A minibinder against the PucR C-terminal helix-turn-helix domain-containing protein of Nocardioides

The most distinctive residue of this site is an arginine at the start of a helix, just past a proline and a glycine. It belongs to the PucR C-terminal helix-turn-helix domain-containing protein from Nocardioides, the target for a three-helix minibinder of 69 residues. All structures and binding effects described here were computed, and none was measured at the bench.

Target sequence: MGAGDVQDVLDSLADDLDRSLTLDGPEGDLLAHSIRGDDSDRARVSSILRRSVAPDVHAWQLRHVDLTIGTLQRVPANASLELSARRCLVVRAQDRCVALVWLLDDGTPLTDADLDAVRRASGDLARLLTGRERRSARLRVVATADDRPPAVVATEDELRRAVAAAPAGTAVGVSDPGEPGRAAGAALVRQAELAARISADDPSVPSPAHWSALGIYRRLDSDPAHPDPLAALDASPSGPMLLETLEAYLDLAGDVRATAARLRLHRSSLYYRLERLAAVLTMDLGDGRVRLELHLAVKQRRWDRVSR

Starting binder: GPEEYIRRIDTALATIDRLQAQGRTLDEFPEQKADLRDFRRNIGNPSLYHETYMFVEFIKAFIRANFGN

Here is the predicted structure of the unmutated complex.
Amino acid sequence: MGAGDVQDVLDSLADDLDRSLTLDGPEGDLLAHSIRGDDSDRARVSSILRRSVAPDVHAWQLRHVDLTIGTLQRVPANASLELSARRCLVVRAQDRCVALVWLLDDGTPLTDADLDAVRRASGDLARLLTGRERRSARLRVVATADDRPPAVVATEDELRRAVAAAPAGTAVGVSDPGEPGRAAGAALVRQAELAARISADDPSVPSPAHWSALGIYRRLDSDPAHPDPLAALDASPSGPMLLETLEAYLDLAGDVRATAARLRLHRSSLYYRLERLAAVLTMDLGDGRVRLELHLAVKQRRWDRVSR
Amino acid sequence: GPEEYIRRIDTALATIDRLQAQGRTLDEFPEQKADLRDFRRNIGNPSLYHETYMFVEFIKAFIRANFGN
């Protein structure tokens, strides 16, 4: 974060001008201050204590400041607000106001050197407040399940284009946002590739699959579910069919009608399979804690297929 | 395969060079600047081409996003 650097710029400007300064956000929140002696008025002291400009003071100040002009502007005194006359520097970046610097206007003229210092500080503050020096761009990785080289994107438009560029029918994965760096970058690539693969493997995970939306798979990545209670199904000749039935039942929250429809079964056939599942696993499929354990195990098997 | 990665590395480095010539430099980001220099030295190494590709793509996206005026 650049809070110390912002304070350093403001202190240096206050020293150059030999004047107290405040730095406000565009909405009147106090970002920093640099006070010299006892030259503050009641409004300035109040804004420092509250960490924001009072609404009536803010309204008065903005009536007299054109936010599109980046040179010093005057704001007249307002005795009813106990506000001394002051000058405003609108700090501008990217065609917008990012901050306001305030100095009290005691009638002493600013020299050409003072105005040069103001211009330099405005540039420095614009850079620091937009995060260019302090903060790296947050980047995302977009991968496909087909091992094509991943794309790196910084904006929502770039993300949409990268997703649209994927071949039709190919699952797409998207990482969390992250910073450039060897370790951080490798993690983002891994996230995107795994998200793409799990979307291709598990029909319940829609493409594009965002790492942040993978739910339990993120937990299973860091803390695998063991031991595997589904092992008893591996010995059964009907094991693959029963596993498919179990996953559908769990994904549909035990809704027998919806499960039968998903599997294209009569309900009597589904009940038979559920009874066989319960017997083979020696577990009560109506018990929510059992369902949780089995659901984790099913999804762990899917994760193991894509993460090995 | 490796040919596709290498082609994309070359394209991305050309883009980075063009952006830097336009004033979008890494002077304020010495760690990224040093990493880019190190990866340029290792472009021809087959064991590093995946890592090189991803880092070059990160640098390209970073320069484009943080200096886009």

That arginine is target Arg182. The starting binder could not be placed on the target with confidence. Each variant was made from, and compared with, the best design up to that point, called the working design. All mutations were in the binder.

1. Predicted affinity after Ala61→Phe was reduced. Neither this helix 3 variant nor its parent had a reliable pose, so no contacts could explain the loss. Ala61 stayed.

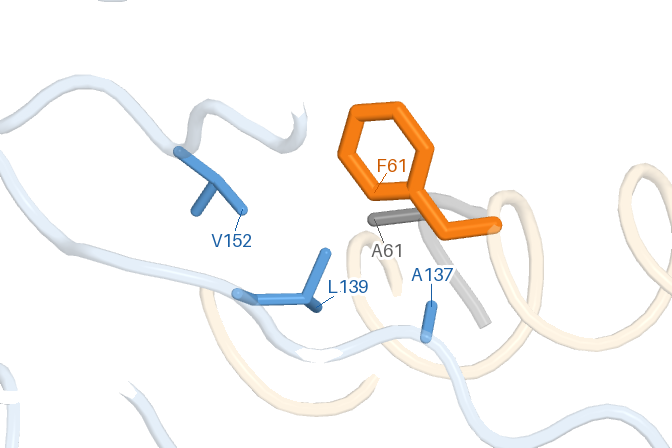
Ala61→Phe, with the old side chain in gray, the new one in orange, and target Ala137, Leu139 and Val152 in blue. The close-ups each come from a single predicted structure, whose polar contacts are dashed; only those that persist from model to model count as bonds in the text.

2. With Arg8→Lys + Asp38→Thr + Arg64→Tyr in place, the binder was predicted to bind worse. The mutations fell one in each helix, and two removed a charge. The placement remained uncertain and no single change could be blamed. All were dropped.

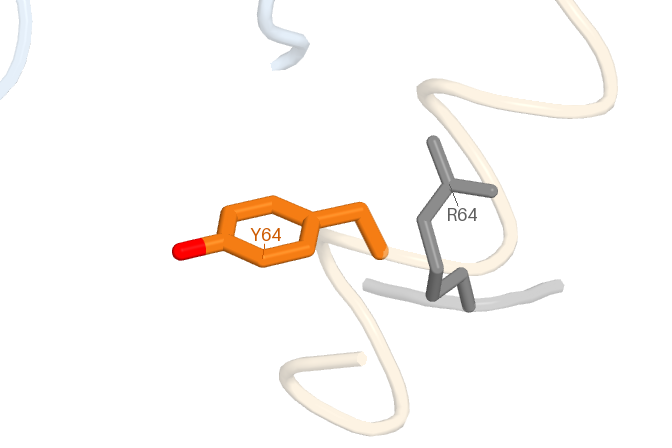
Arg64→Tyr, with the old binder laid onto the new pose and no target residue near enough to draw.

3. The Asp27→Tyr + Arg41→His + Phe58→Tyr variant outperformed the working design in predicted binding. A defined pose now emerged. Tyr27, in the loop after helix 1, lay against target Arg132, and Tyr58 in helix 3 rested on target Leu139 and Gly185. His41 in helix 2 made no lasting contact. The tyrosines seemed the likelier contributors, though none of the changes was isolated. This became the working design.

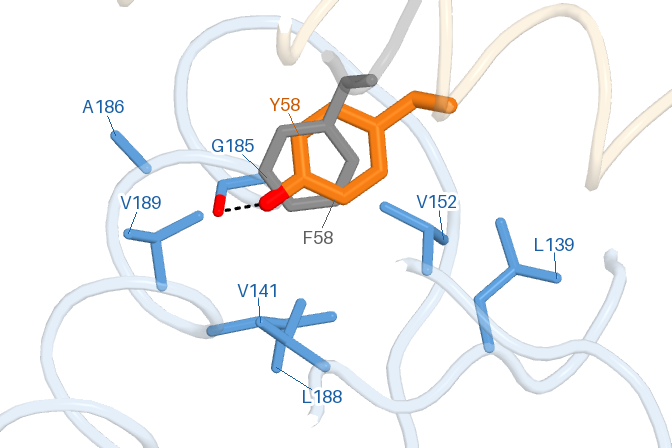
Phe58→Tyr among target Leu139, Val141, Val152, Gly185 and Val189.

4. Computed affinity after Tyr27→Pro + Phe39→Leu was essentially unchanged. Proline gave up the contact with target Arg132, while leucine in helix 2 leaned on target Arg182 as phenylalanine had. The pose shifted, and binder Glu51 gained packing against Arg182, which may have offset the loss. Neither mutation was kept.

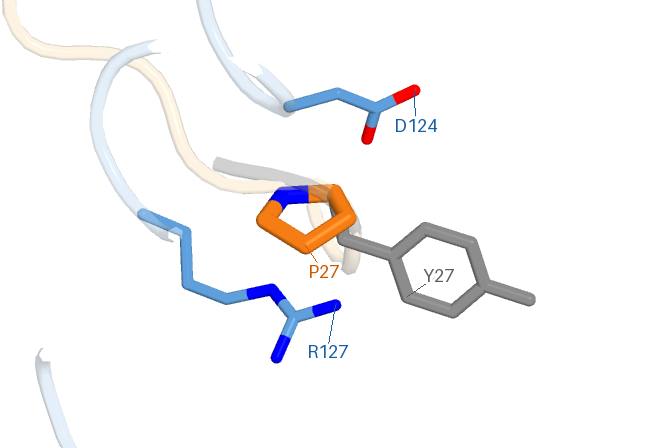
Tyr27→Pro near target Asp124 and Arg127, with the old binder laid onto the new pose.

5. With Tyr27→His + Glu51→Leu + Phe62→Trp, the binder was expected to bind far worse, and it could no longer be placed reliably. Tyr27 had touched target Arg132; in helix 3, Glu51 had formed a salt bridge with target Arg182 and Phe62 had covered target Pro180. Leucine cannot pair with a charge, and tryptophan may have been too bulky over the proline, but these effects could not be separated. The working design stood.

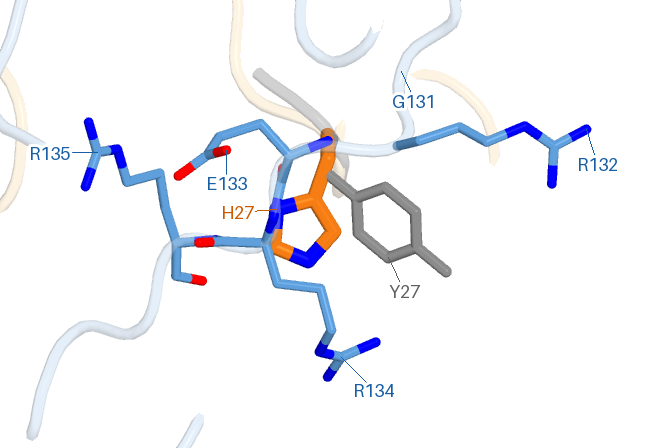
Tyr27→His on the earlier pose, beside target Gly131 through Arg135.

6. The Tyr27→Glu variant underperformed the working design in modelled binding. The ring that had lain against target Arg132 was gone, and the pose became uncertain. An acid might have been expected to pair with that arginine, so the result suggested that nonpolar surface was more useful here than negative charge. Tyr27 was retained.

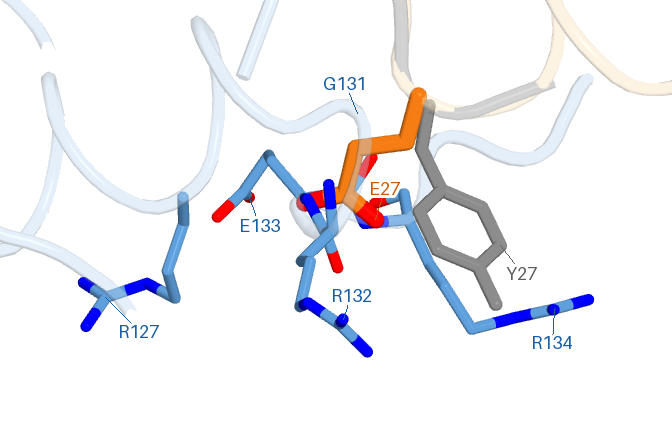
Tyr27→Glu on the earlier pose, with target Arg127, Arg132, Glu133 and Arg134.

7. Predicted affinity after Thr25→Leu + Leu26→His + Arg64→Phe was greatly reduced, and the variant, lacking a trustworthy pose, was set aside. The two loop residues had made no consistent target contact. Arg64 in helix 3, however, had hydrogen-bonded to the backbone of target Val152 and formed a salt bridge with target Glu158. Phenylalanine can do neither, which made it the leading suspect, although the loop changes could also have mattered.

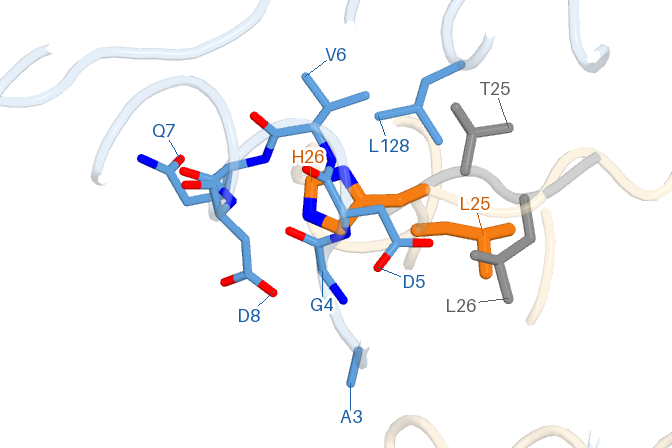
Thr25→Leu + Leu26→His on the earlier pose, with target Ala3 through Asp8 and Leu128.

8. With Tyr27→Leu in place, the binder was predicted to bind about as well as before. Leucine traded the contact with target Arg132 for target Val98, Leu129 and Thr130. Position 27 apparently needed neither an aromatic ring nor one particular partner. The working design did not change.

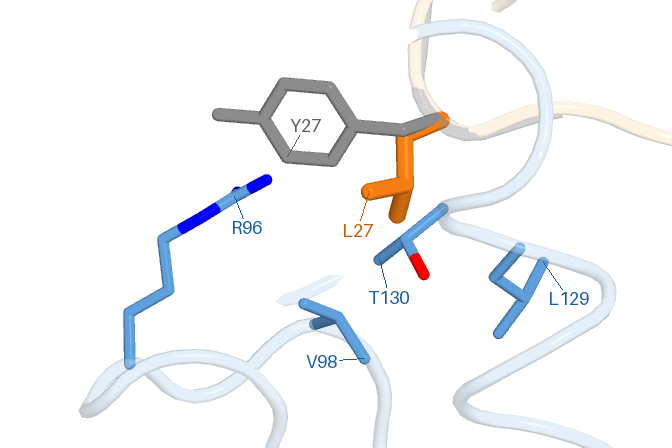
Tyr27→Leu with target Arg96, Val98, Leu129 and Thr130, the old binder laid onto the new pose.

9. The Tyr27→Pro + Tyr49→Trp variant surpassed the working design in computed binding. The binder shifted, with Pro27 taking over the contact with target Arg132 and binder Glu28 reaching target Pro180. Trp49 in helix 3, like the tyrosine before it, had no regular partner on the target. Proline may have stiffened the loop usefully, but it had brought no gain alongside Phe39→Leu, and the contacts did not settle the credit. Both mutations were carried forward.

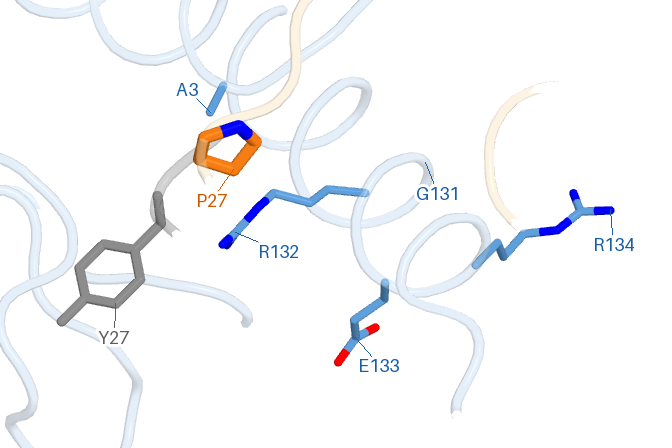
Tyr27→Pro beside target Ala3 and Gly131 through Arg134.

10. Modelled affinity after Tyr58→Ile was greatly improved. Tyrosine had lain across target Leu139, Pro180 and Gly185 and hydrogen-bonded to the backbone of target Glu179. Isoleucine kept Pro180 and Gly185, exchanged Leu139 for Val152, and gave up that bond. As the pose adjusted, binder Glu28 left Pro180, binder Gln32 hydrogen-bonded to that proline's backbone, and binder Phe55 met target Gly181. A compact, branched side chain probably let the helices seat better on this glycine-lined surface. This became the working design.

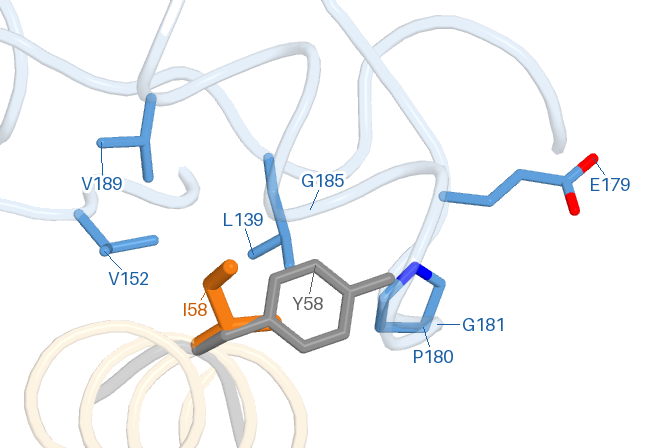
Tyr58→Ile with target Leu139, Val152, Glu179, Pro180, Gly181 and Gly185.

11. With Glu51→Gln + Ala61→Asp, the binder was predicted to bind far worse and lost its defined placement. Glutamine removed the charge that had paired with target Arg182. Aspartate put a carboxylate where the alanine methyl had nestled against target Leu139 and Val152, a costly place to bury a charge. Either could have accounted for the drop, and neither was kept.

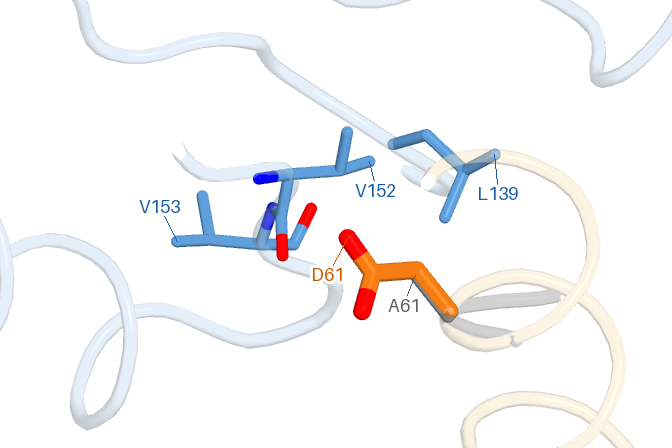
Ala61→Asp on the earlier pose, with target Leu139, Val152 and Val153.

12. The Phe39→Trp + Ile58→Val + Ala61→Tyr variant fell far short of the working design in predicted binding, with no dependable pose. All three original residues had been in contact with the target: Phe39 with Arg182, Ile58 with Val152, Pro180 and Gly185, and Ala61 with Leu139 and Val152. Crowding at position 61 would fit the earlier result with phenylalanine, but a shorter residue at 58 or a larger ring at 39 may have contributed. The variant was dropped.

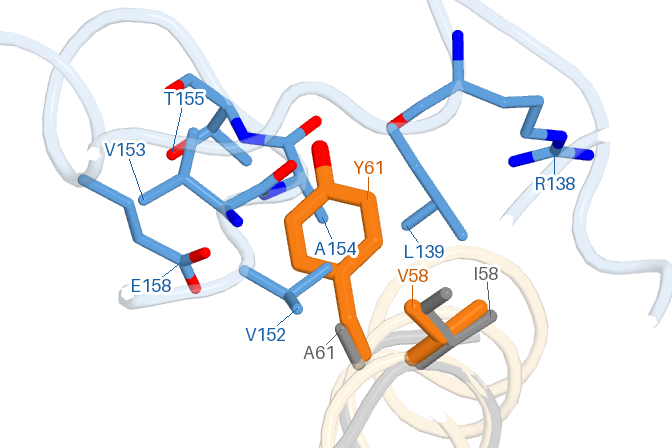
Ile58→Val + Ala61→Tyr on the earlier pose, with target Leu139, Val152, Ala154 and Glu158.

13. Computed affinity after Ile58→Trp was sharply reduced. Tryptophan still touched target Val152 and Pro180 and reached Leu139, but it left Gly185. Elsewhere, binder Gln32 lost its hydrogen bond, and binder Asp35 and Phe55 lost their packing against target Arg182 and Gly181, respectively. The large ring seemed to hold its neighbors off the target, much as tyrosine may have done. Ile58 stayed.

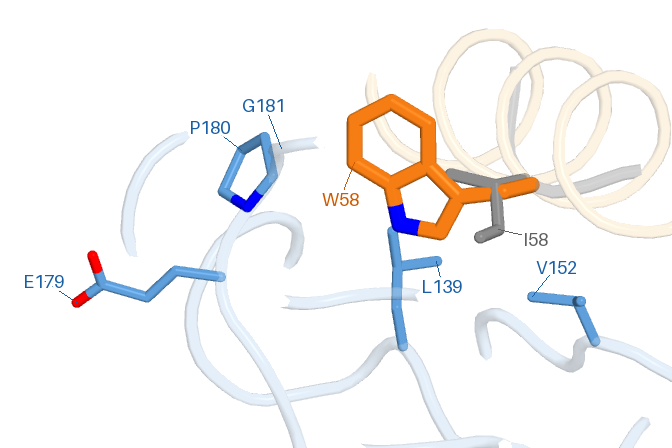
Ile58→Trp with target Leu139, Val152 and Glu179 through Gly181, the old binder laid onto the new pose.

14. With Gln32→Tyr in place, the binder was expected to bind about the same. In place of glutamine's hydrogen bond to the backbone of target Pro180, this helix 2 tyrosine bonded to the backbone of target Gly181 and lay against both residues. It looked like an even exchange, with no evident benefit from the added packing. Gln32 was retained.

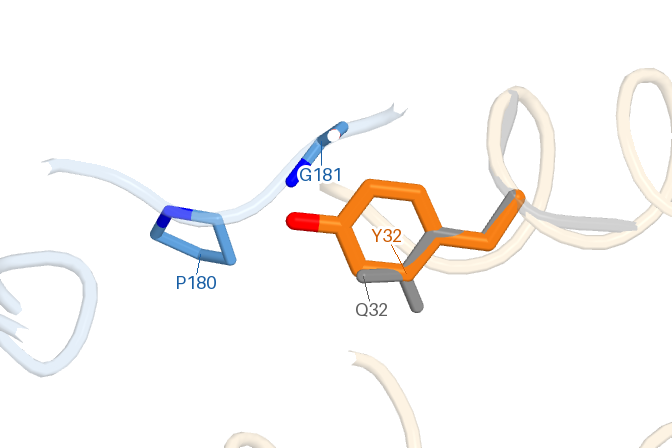
Gln32→Tyr with target Pro180 and Gly181, the old binder laid onto the new pose.

15. The Asp38→Glu + Ala65→Gly variant roughly paralleled the working design in modelled binding. The longer acid in helix 2 preserved the salt bridge with target Arg182, although binder Asp35 lost its own. Position 65 in helix 3 only grazed target Ala154, as either alanine or glycine. The acids around the arginine appeared to tolerate some rearrangement, and the working design stood.

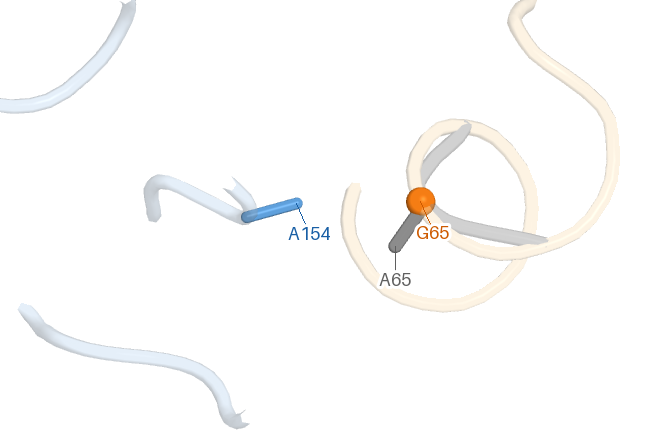
Ala65→Gly beside target Ala154, with the old binder laid onto the new pose.

The best design overall was variant 10, which differed from the start by Asp27→Pro + Arg41→His + Tyr49→Trp + Phe58→Ile. It was predicted to bind far better than the start, through a confidently modelled interface.

Final binder: GPEEYIRRIDTALATIDRLQAQGRTLPEFPEQKADLRDFRHNIGNPSLWHETYMFVEIIKAFIRANFGN

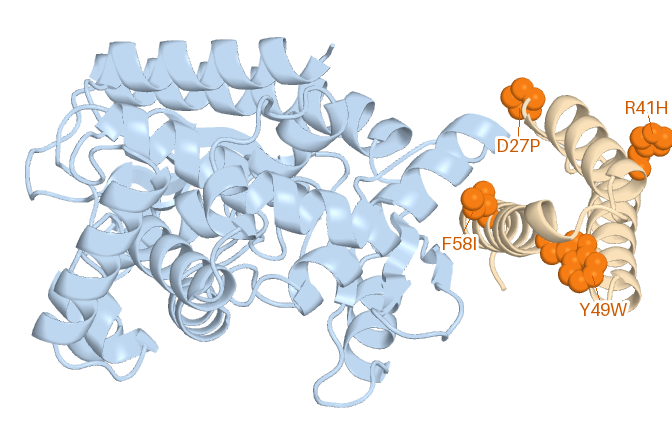
The final complex, with the target in pale blue, the binder in pale orange, and side chains that differ from the start as orange spheres.

Taken together, the predictions favored a binder that surrounded target Arg182, with salt bridges from Asp35, Asp38 and Glu51 and aromatic packing from Phe39 and Phe55. Helix 3 supplied a nonpolar face: Tyr53 on target Pro149, Met54 on target Pro150 and Val189, Ile58 among target Val152, Pro180 and Gly185, Ala61 against target Leu139 and Val152, and Phe62 on Pro180. Polar contacts completed the interface, linking binder Gln32 to the Pro180 backbone, His50 to target Glu193, and Arg64 to target Glu158 and the Val152 backbone. Several of these binder residues were never varied, so their roles rested on the model alone.

The clearest predicted preference was for a compact aliphatic side chain at 58, where isoleucine far outranked tyrosine and tryptophan. The predictions also favored a small residue at 61 and an uncharged one at 27, and accepted either glutamine or tyrosine as the hydrogen-bond donor at 32. They argued against large rings at 58 or 61 and an acid at 27. Less certainly, since these changes came only in combination, they also argued against adding a charge at 61 or removing those at 51 and 64.